The binder covers a surface of an SCA7 domain-containing protein from Dothideomycetidae that is made up of a loop rich in serine, threonine and arginine and the helical stretches that follow it, with an exposed phenylalanine between them. Every structure and outcome here comes from computer prediction, and real binding could be different.

Target sequence: MDHTQTQHGSQPDSNQAHASRPKASVDIEKQCGVPLPSGAQCARSLTCTRHGFAAKRAVPGRSAPFDQLLAEYRRAS

Starting binder, a minibinder of 90 residues: PLDFEDLKSPAAVRDVVMARGDKFFKDFFPDEDKKITEDDYDELTKGLKDLFDEIKKAFADNEEAKKVIDYVFDLYKIMLEDDYNESLNN

Computed backbone of the complex, before any changes:
Amino acid sequence: MDHTQTQHGSQPDSNQAHASRPKASVDIEKQCGVPLPSGAQCARSLTCTRHGFAAKRAVPGRSAPFDQLLAEYRRAS
Amino acid sequence: PLDFEDLKSPAAVRDVVMARGDKFFKDFFPDEDKKITEDDYDELTKGLKDLFDEIKKAFADNEEAKKVIDYVFDLYKIMLEDDYNESLNN
Repeated sequence: MDHTQTQHGSQPDSNQAHASRPKASVDIEKQCGVPLPSGAQCARSLTCTRHGFAAKRAVPGRSAPFDQLLAEYRRAS
Repeated sequence: PLDFEDLKSPAAVRDVVMARGDKFFKDFFPDEDKKITEDDYDELTKGLKDLFDEIKKAFADNEEAKKVIDYVFDLYKIMLEDDYNESLNN
């Protein structure tokens, strides 16, 4: 009865060492968000210097263009 | 020597200049985990200025392009300063 609930993004399983990538999410309004080889997203701030403007602009799901979010981030900080 | 062909708008100038700035940082930090030291900050600050001075020479007679170049330079300076300040805190 309860065995069909655990589906998920990561293949089932929780408890084994799959070679699957881990799931991670970041706040793409305030963080870099560029995908890493591990499958996670970069958790540095919008001022990350390790990923360039092109990569940060390409992150999907931001509510506004990256350049606008960066400007807003600087005013709030 | 920089080559800027077919730059017909401020957005095209910005994108090409950002590509050169992004390459500058990538060449300096091939390892994502490297922290910025004070010596790195000084070296990056000087290198970034030298790069952007060369870019501005290529557009010496184009005031609109120079405004775009100055804007992009300022963005990179701010990003570098924030990254360095974050390294000092952790």

At the start, the binder's M18 and D22 in helix 1 and L75, Y76 and M79 in helix 3 surround target F53, while binder D15 forms a salt bridge with target R57. Binder F25, F29, E32, K34, D82, D83 and E86 meet the target loop running from R44 to R50. Each mutant is made from, and compared with, the best design so far, called the parent.

What happens with R14E, in the binder's first helix?

Prediction: Binding is expected to stay about the same. Binder R14 sits close to the like charge of target R57. Glutamate turns that encounter into a salt bridge, but lies near the negative target D67. With both charges nearby, the edit probably trades one repulsion for another. The parent stays.

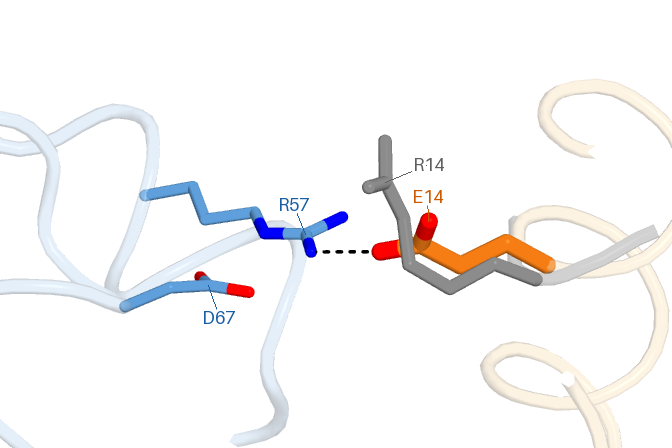
R14E beside target R57 and D67, with the old side chain in gray, the new one in orange and the target's residues in blue. Throughout, dashed lines are the polar contacts of just the one model drawn; only those that persist from model to model count as bonds in the text.

How does F25M, farther along helix 1, compare with the parent?

Prediction: The edit makes no appreciable difference to predicted binding. Phenylalanine rests against target T49, and so does methionine. This contact appears to accept a flexible nonpolar chain as readily as a ring. F25 is retained.

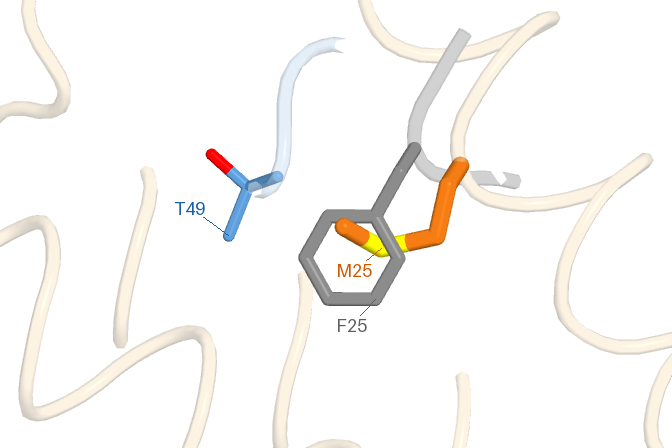
F25M next to target T49.

What do M79I + E86F do in helix 3?

Prediction: Together they are expected to hurt. Binder M79 lies against target T47 and F53, and isoleucine keeps those contacts while adding target T49. Binder E86 hydrogen-bonds to target S45, whereas phenylalanine finds no lasting partner. The salt bridge from binder D83 to target R50 also disappears. Lost polar contacts could explain the decline, as could a poorer fit of the branched isoleucine. Neither edit is kept.

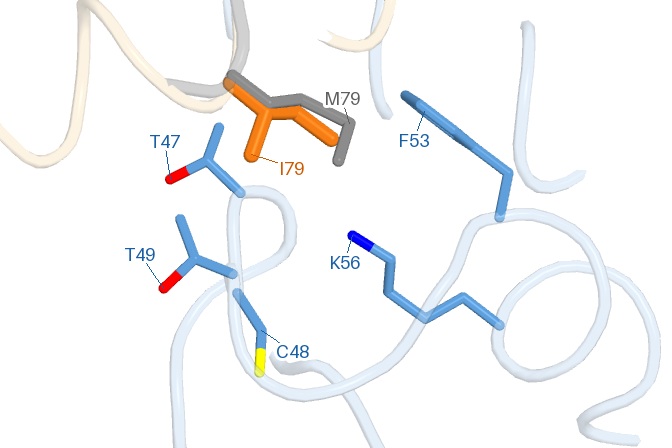
M79I with target T47, T49 and F53, the old binder superimposed on the new pose.

What about E86R + S87D, near the end of helix 3?

Prediction: This pair is predicted to strengthen binding. In place of the glutamate's bond to target S45, binder R86 hydrogen-bonds to the backbone of target A43 and lies along target R44, despite their like charges. Binder S87 has no stable contact, but D87 forms salt bridges with target R44 and R50. Binder D83 also gains a hydrogen bond to the backbone of target T49. An acid suits this arginine-rich loop, although the pair does not reveal each edit's share. The mutant becomes the parent.

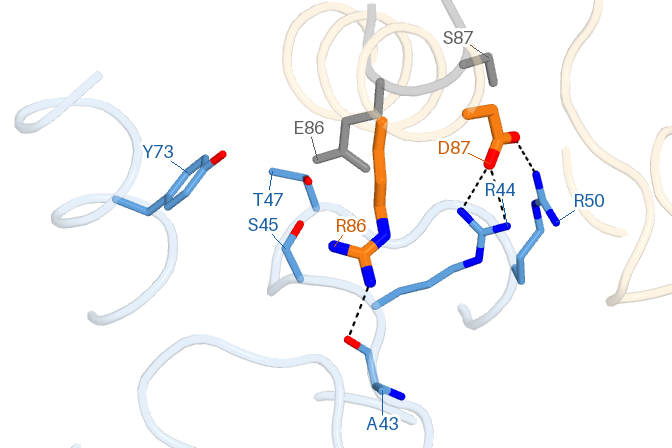
E86R + S87D among target A43, R44, S45 and R50.

How does the binder fare with F29W + D83Y?

Prediction: Weaker binding is predicted. F29, in a binder loop, leans on target R50, while tryptophan makes no consistent contact. Binder D83 forms salt bridges with target R44 and R50, touches C48, and hydrogen-bonds to the side chain and backbone of T49. Tyrosine merely rests on T49. The pose shifts, bringing binder R14 and M18 against target R57, and the backbones of binder E32 and K34 lose their bonds to target R50. The loosened hold on the loop is a likely cause, but either edit could contribute. Both are dropped.

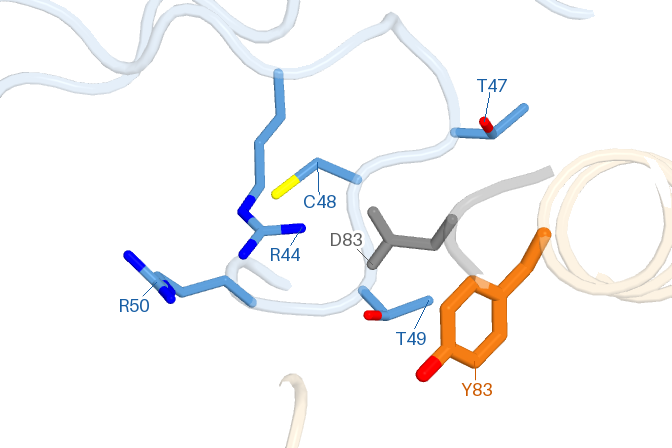
D83Y facing target R44, C48, T49 and R50.

Does Y41F, in the binder's second helix, change anything?

Prediction: It is expected neither to help nor to hurt. Neither ring makes sustained contact with the target, so removing the hydroxyl has no obvious bearing on the interface. The parent keeps Y41.

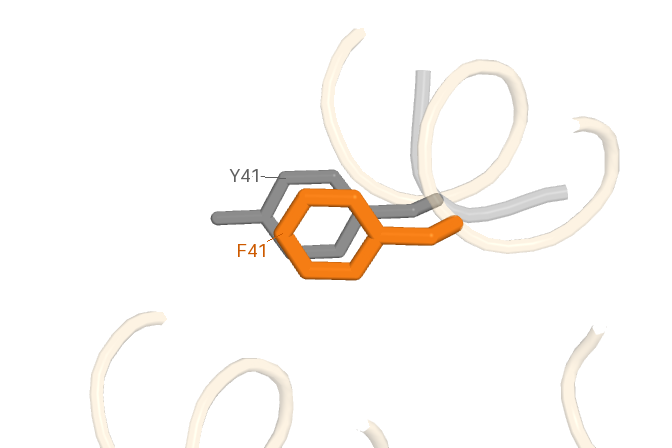
Y41F, with no target residue near enough to be drawn.

What is the effect of I36M, in the binder loop after helix 1?

Prediction: The edit is expected to help. Isoleucine only grazes target T49 and R50, and methionine does the same, so the contacts do not explain the gain. An unbranched chain might settle more comfortably within the binder, but that is conjecture. M36 is carried forward.

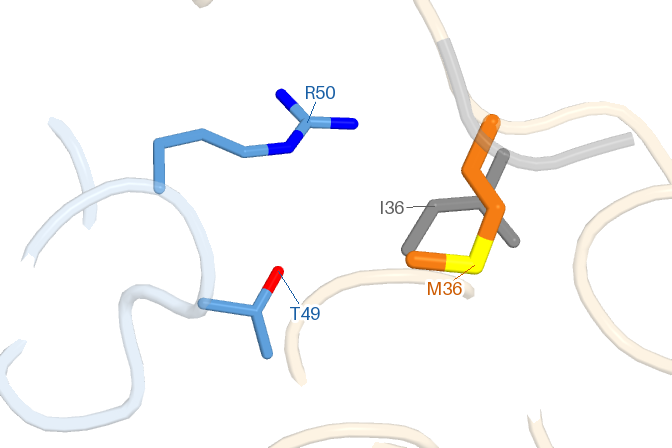
I36M near target T49 and R50.

Where does M18L, in helix 1, leave the design?

Prediction: Predicted binding is essentially unchanged. Methionine and leucine both sit against target F53, and these similarly sized hydrophobic chains seem to cover the ring about equally well. The parent stands.

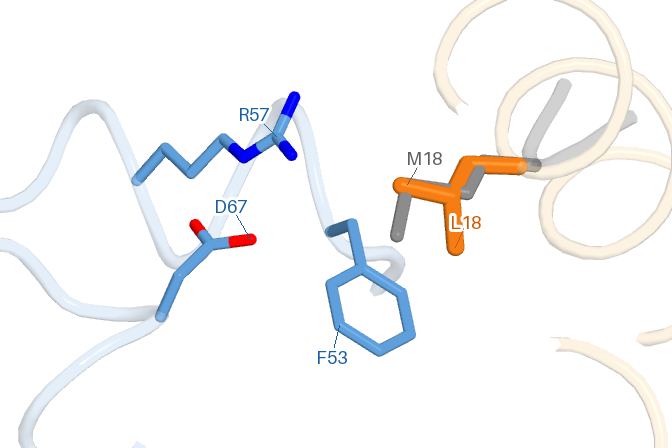
M18L with target F53, R57 and D67.

What follows from M36Q + D83M?

Prediction: These edits are predicted to weaken binding greatly. Glutamine loses the faint contact that binder M36 has with target T49 and R50. Methionine at binder position 83 still touches target T49, but cannot reproduce the aspartate's hydrogen bonds to it or the salt bridge to target R44. The binder moves, and its F29 and E32 lose contacts with target R50 despite new contacts elsewhere. As in the earlier mutant lacking D83, the grip on the loop suffers, though a second edit again clouds the cause. The mutant is discarded.

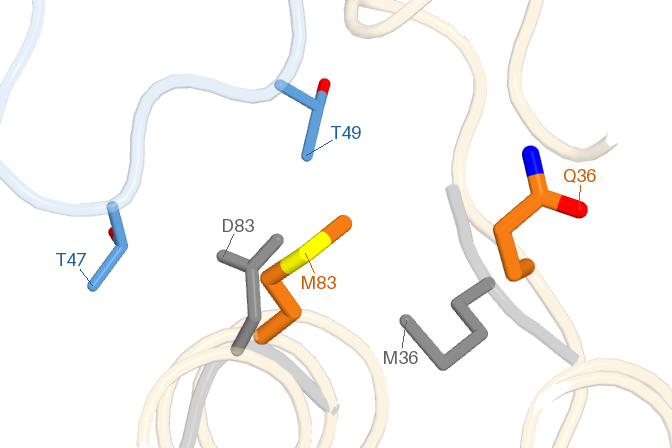
M36Q + D83M with target T47 and T49, the old binder overlaid on the new pose.

How do F29V + Y71K affect the complex?

Prediction: The combination is expected to hurt. Valine in the binder loop keeps the phenylalanine's contact with target R50 and adds T49. In helix 3, binder Y71 brushes target R74, while lysine makes no lasting contact. Binder R14 gains a salt bridge to target D67, but binder D15 loses its bridge to target R57 and binder I78 loses touch with target R74. A new positive charge near R74 may be unwelcome, or the smaller valine may support its loop less well. Neither edit survives.

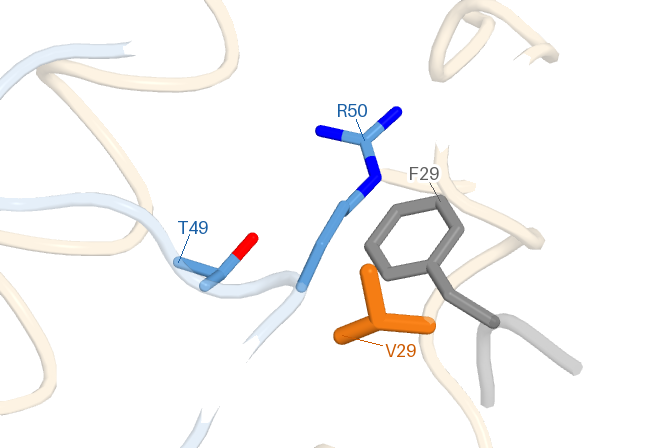
F29V beside target T49 and R50.

What does L80A do in helix 3?

Prediction: It is predicted to weaken binding. Leucine and alanine both make only glancing contact with target T49, yet the salt bridge from binder D15 to target R57 is lost. The local contacts offer no explanation. Leucine may help hold the binder's helices in position, a job for which alanine could be too small. L80 stays.

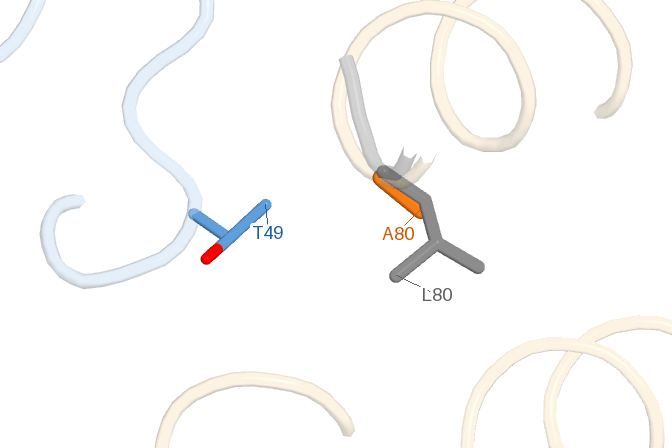
L80A near target T49.

What results from D15E + M18I, both in helix 1?

Prediction: Stronger binding is predicted. Binder E15 preserves the aspartate's salt bridge to target R57, and binder I18 preserves the methionine's contact with target F53. Since the partners are the same, the gain may lie in geometry: glutamate has a longer reach and favors helices more, while isoleucine offers a more rigid surface. Neither can be credited alone, and both enter the parent.

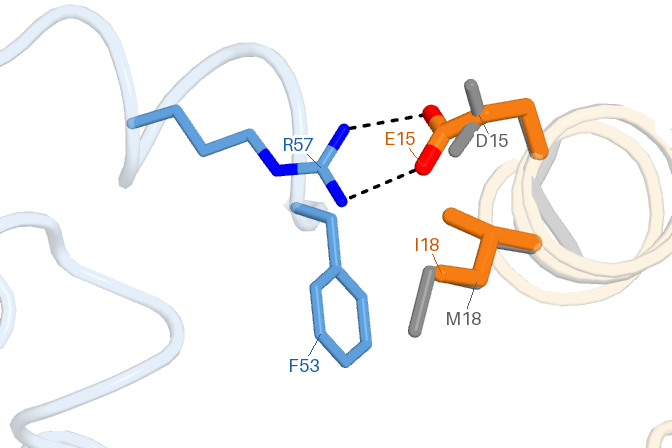
D15E + M18I with target R57 and F53, the old binder superimposed on the new pose.

And I78F, in helix 3?

Prediction: This edit is expected to help. Isoleucine reaches only target R74, whereas phenylalanine touches target T47, Y73, R74 and S77. Binder R86 also gains a hydrogen bond to target Y73, although binder D83 rests less closely against target R44. The broad ring probably fills space between the target's loop and helix that isoleucine leaves open. F78 is adopted.

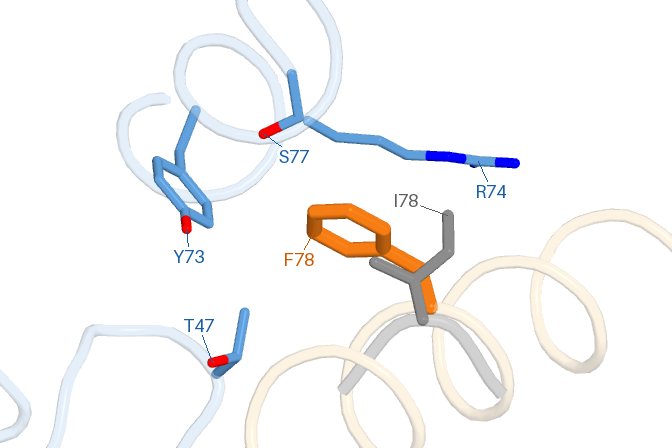
I78F among target T47, Y73, R74 and S77.

What does D83Y do on its own in this parent?

Prediction: It is expected to hurt badly. Tyrosine stays against target T49 but gives up the aspartate's hydrogen bonds to that residue, its contact with target C48 and its salt bridge to target R44. Binder F29 and K34 also let go of target R50, and extra contacts from binder I18 and F78 do not compensate. This single edit shows the importance of position 83. With the methionine mutant, it suggests that the loop needs a compact, charged hydrogen-bond acceptor here. D83 remains.

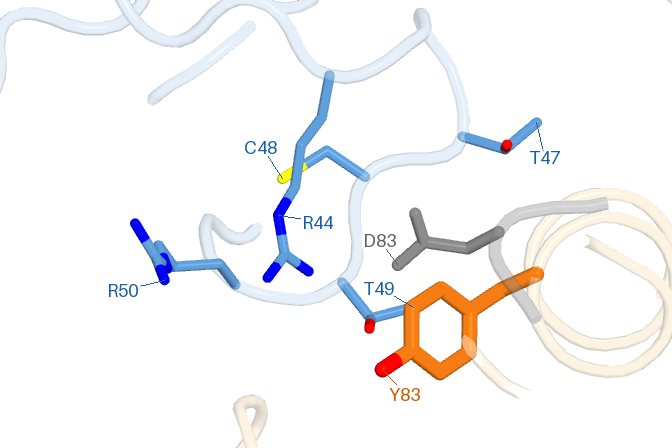
D83Y with target R44, T47, C48, T49 and R50.

How does I18W, in helix 1, turn out?

Prediction: Tryptophan is predicted to weaken binding. It keeps the isoleucine's contact with target F53 and extends to R57, but binder D22 loses a hydrogen bond to the backbone of target A54. Methionine, leucine and isoleucine are all accommodated here, so the bulky ring may be nudging helix 1 out of place. The parent keeps I18.

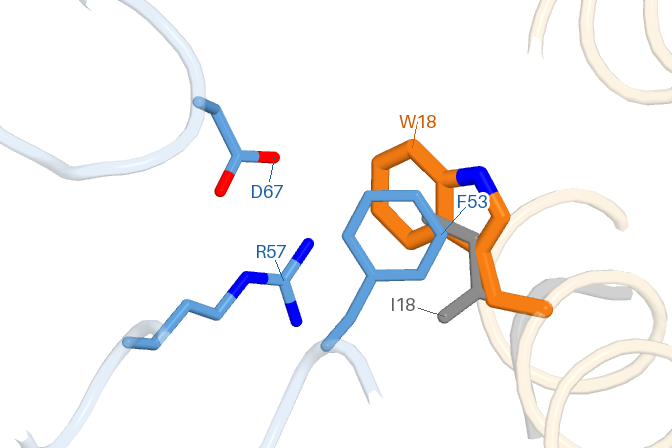
I18W with target F53, R57 and D67.

What comes of R86L, in helix 3?

Prediction: Little change in binding is expected. In this parent, binder R86 hydrogen-bonds to target S45 and Y73. Leucine gives up those bonds and lies against target R44 instead. The arginine therefore seems dispensable, hinting that D87 may matter more in the earlier E86R + S87D pair, though D87 is never tested alone. R86 is retained.

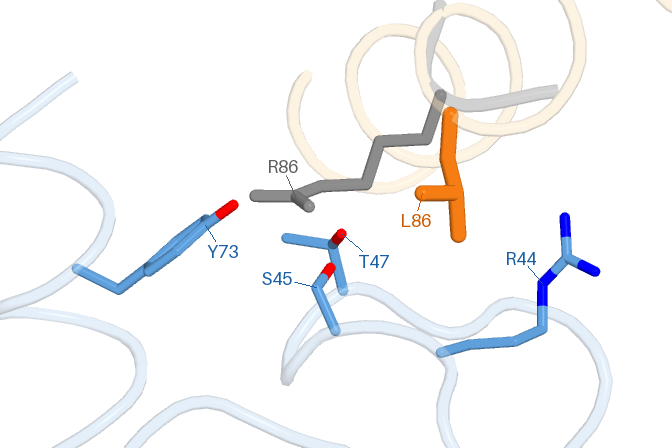
R86L among target R44, S45, T47 and Y73.

The best design overall is the I78F mutant, which carries D15E + M18I + I36M + I78F + E86R + S87D. It is predicted to bind far more strongly than the starting binder, and its interface is modelled with confidence.

Final sequence: PLDFEDLKSPAAVREVVIARGDKFFKDFFPDEDKKMTEDDYDELTKGLKDLFDEIKKAFADNEEAKKVIDYVFDLYKFMLEDDYNRDLNN

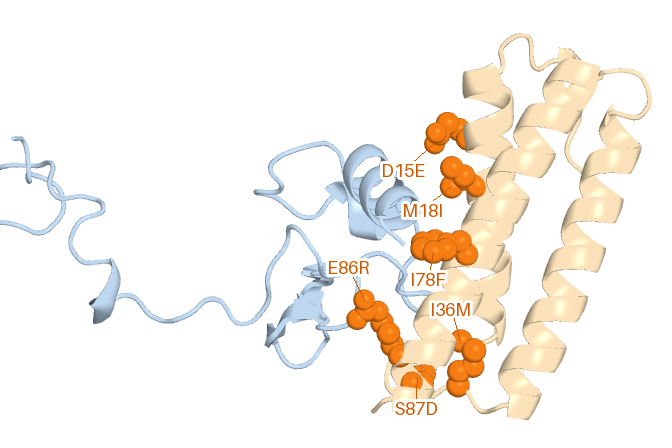
The whole final complex, with the target in pale blue, the binder in pale orange and the side chains that differ from the start as orange spheres.

For this target, the predictions favor an acidic grip on the loop from R44 to R50. Binder D83 is central, hydrogen-bonding to target T49 and pairing with target R44, and binder D87 adds salt bridges to target R44 and R50. Around target F53, they favor moderately sized hydrophobic chains such as binder I18 and M79, alongside binder Y76 and the backbone bonds made by binder D22. An acid at binder position 15 meets target R57, and phenylalanine at 78 suits the patch formed by target T47, Y73, R74 and S77. Methionine at binder position 36 and leucine at 80 are also preferred, for reasons their slight contacts leave unclear.

Binder positions 14, 25, 41 and 86 each tolerate the single edit tried there. The predictions argue against tryptophan at 18, alanine at 80 and, above all, replacing the aspartate at 83 with a large uncharged side chain.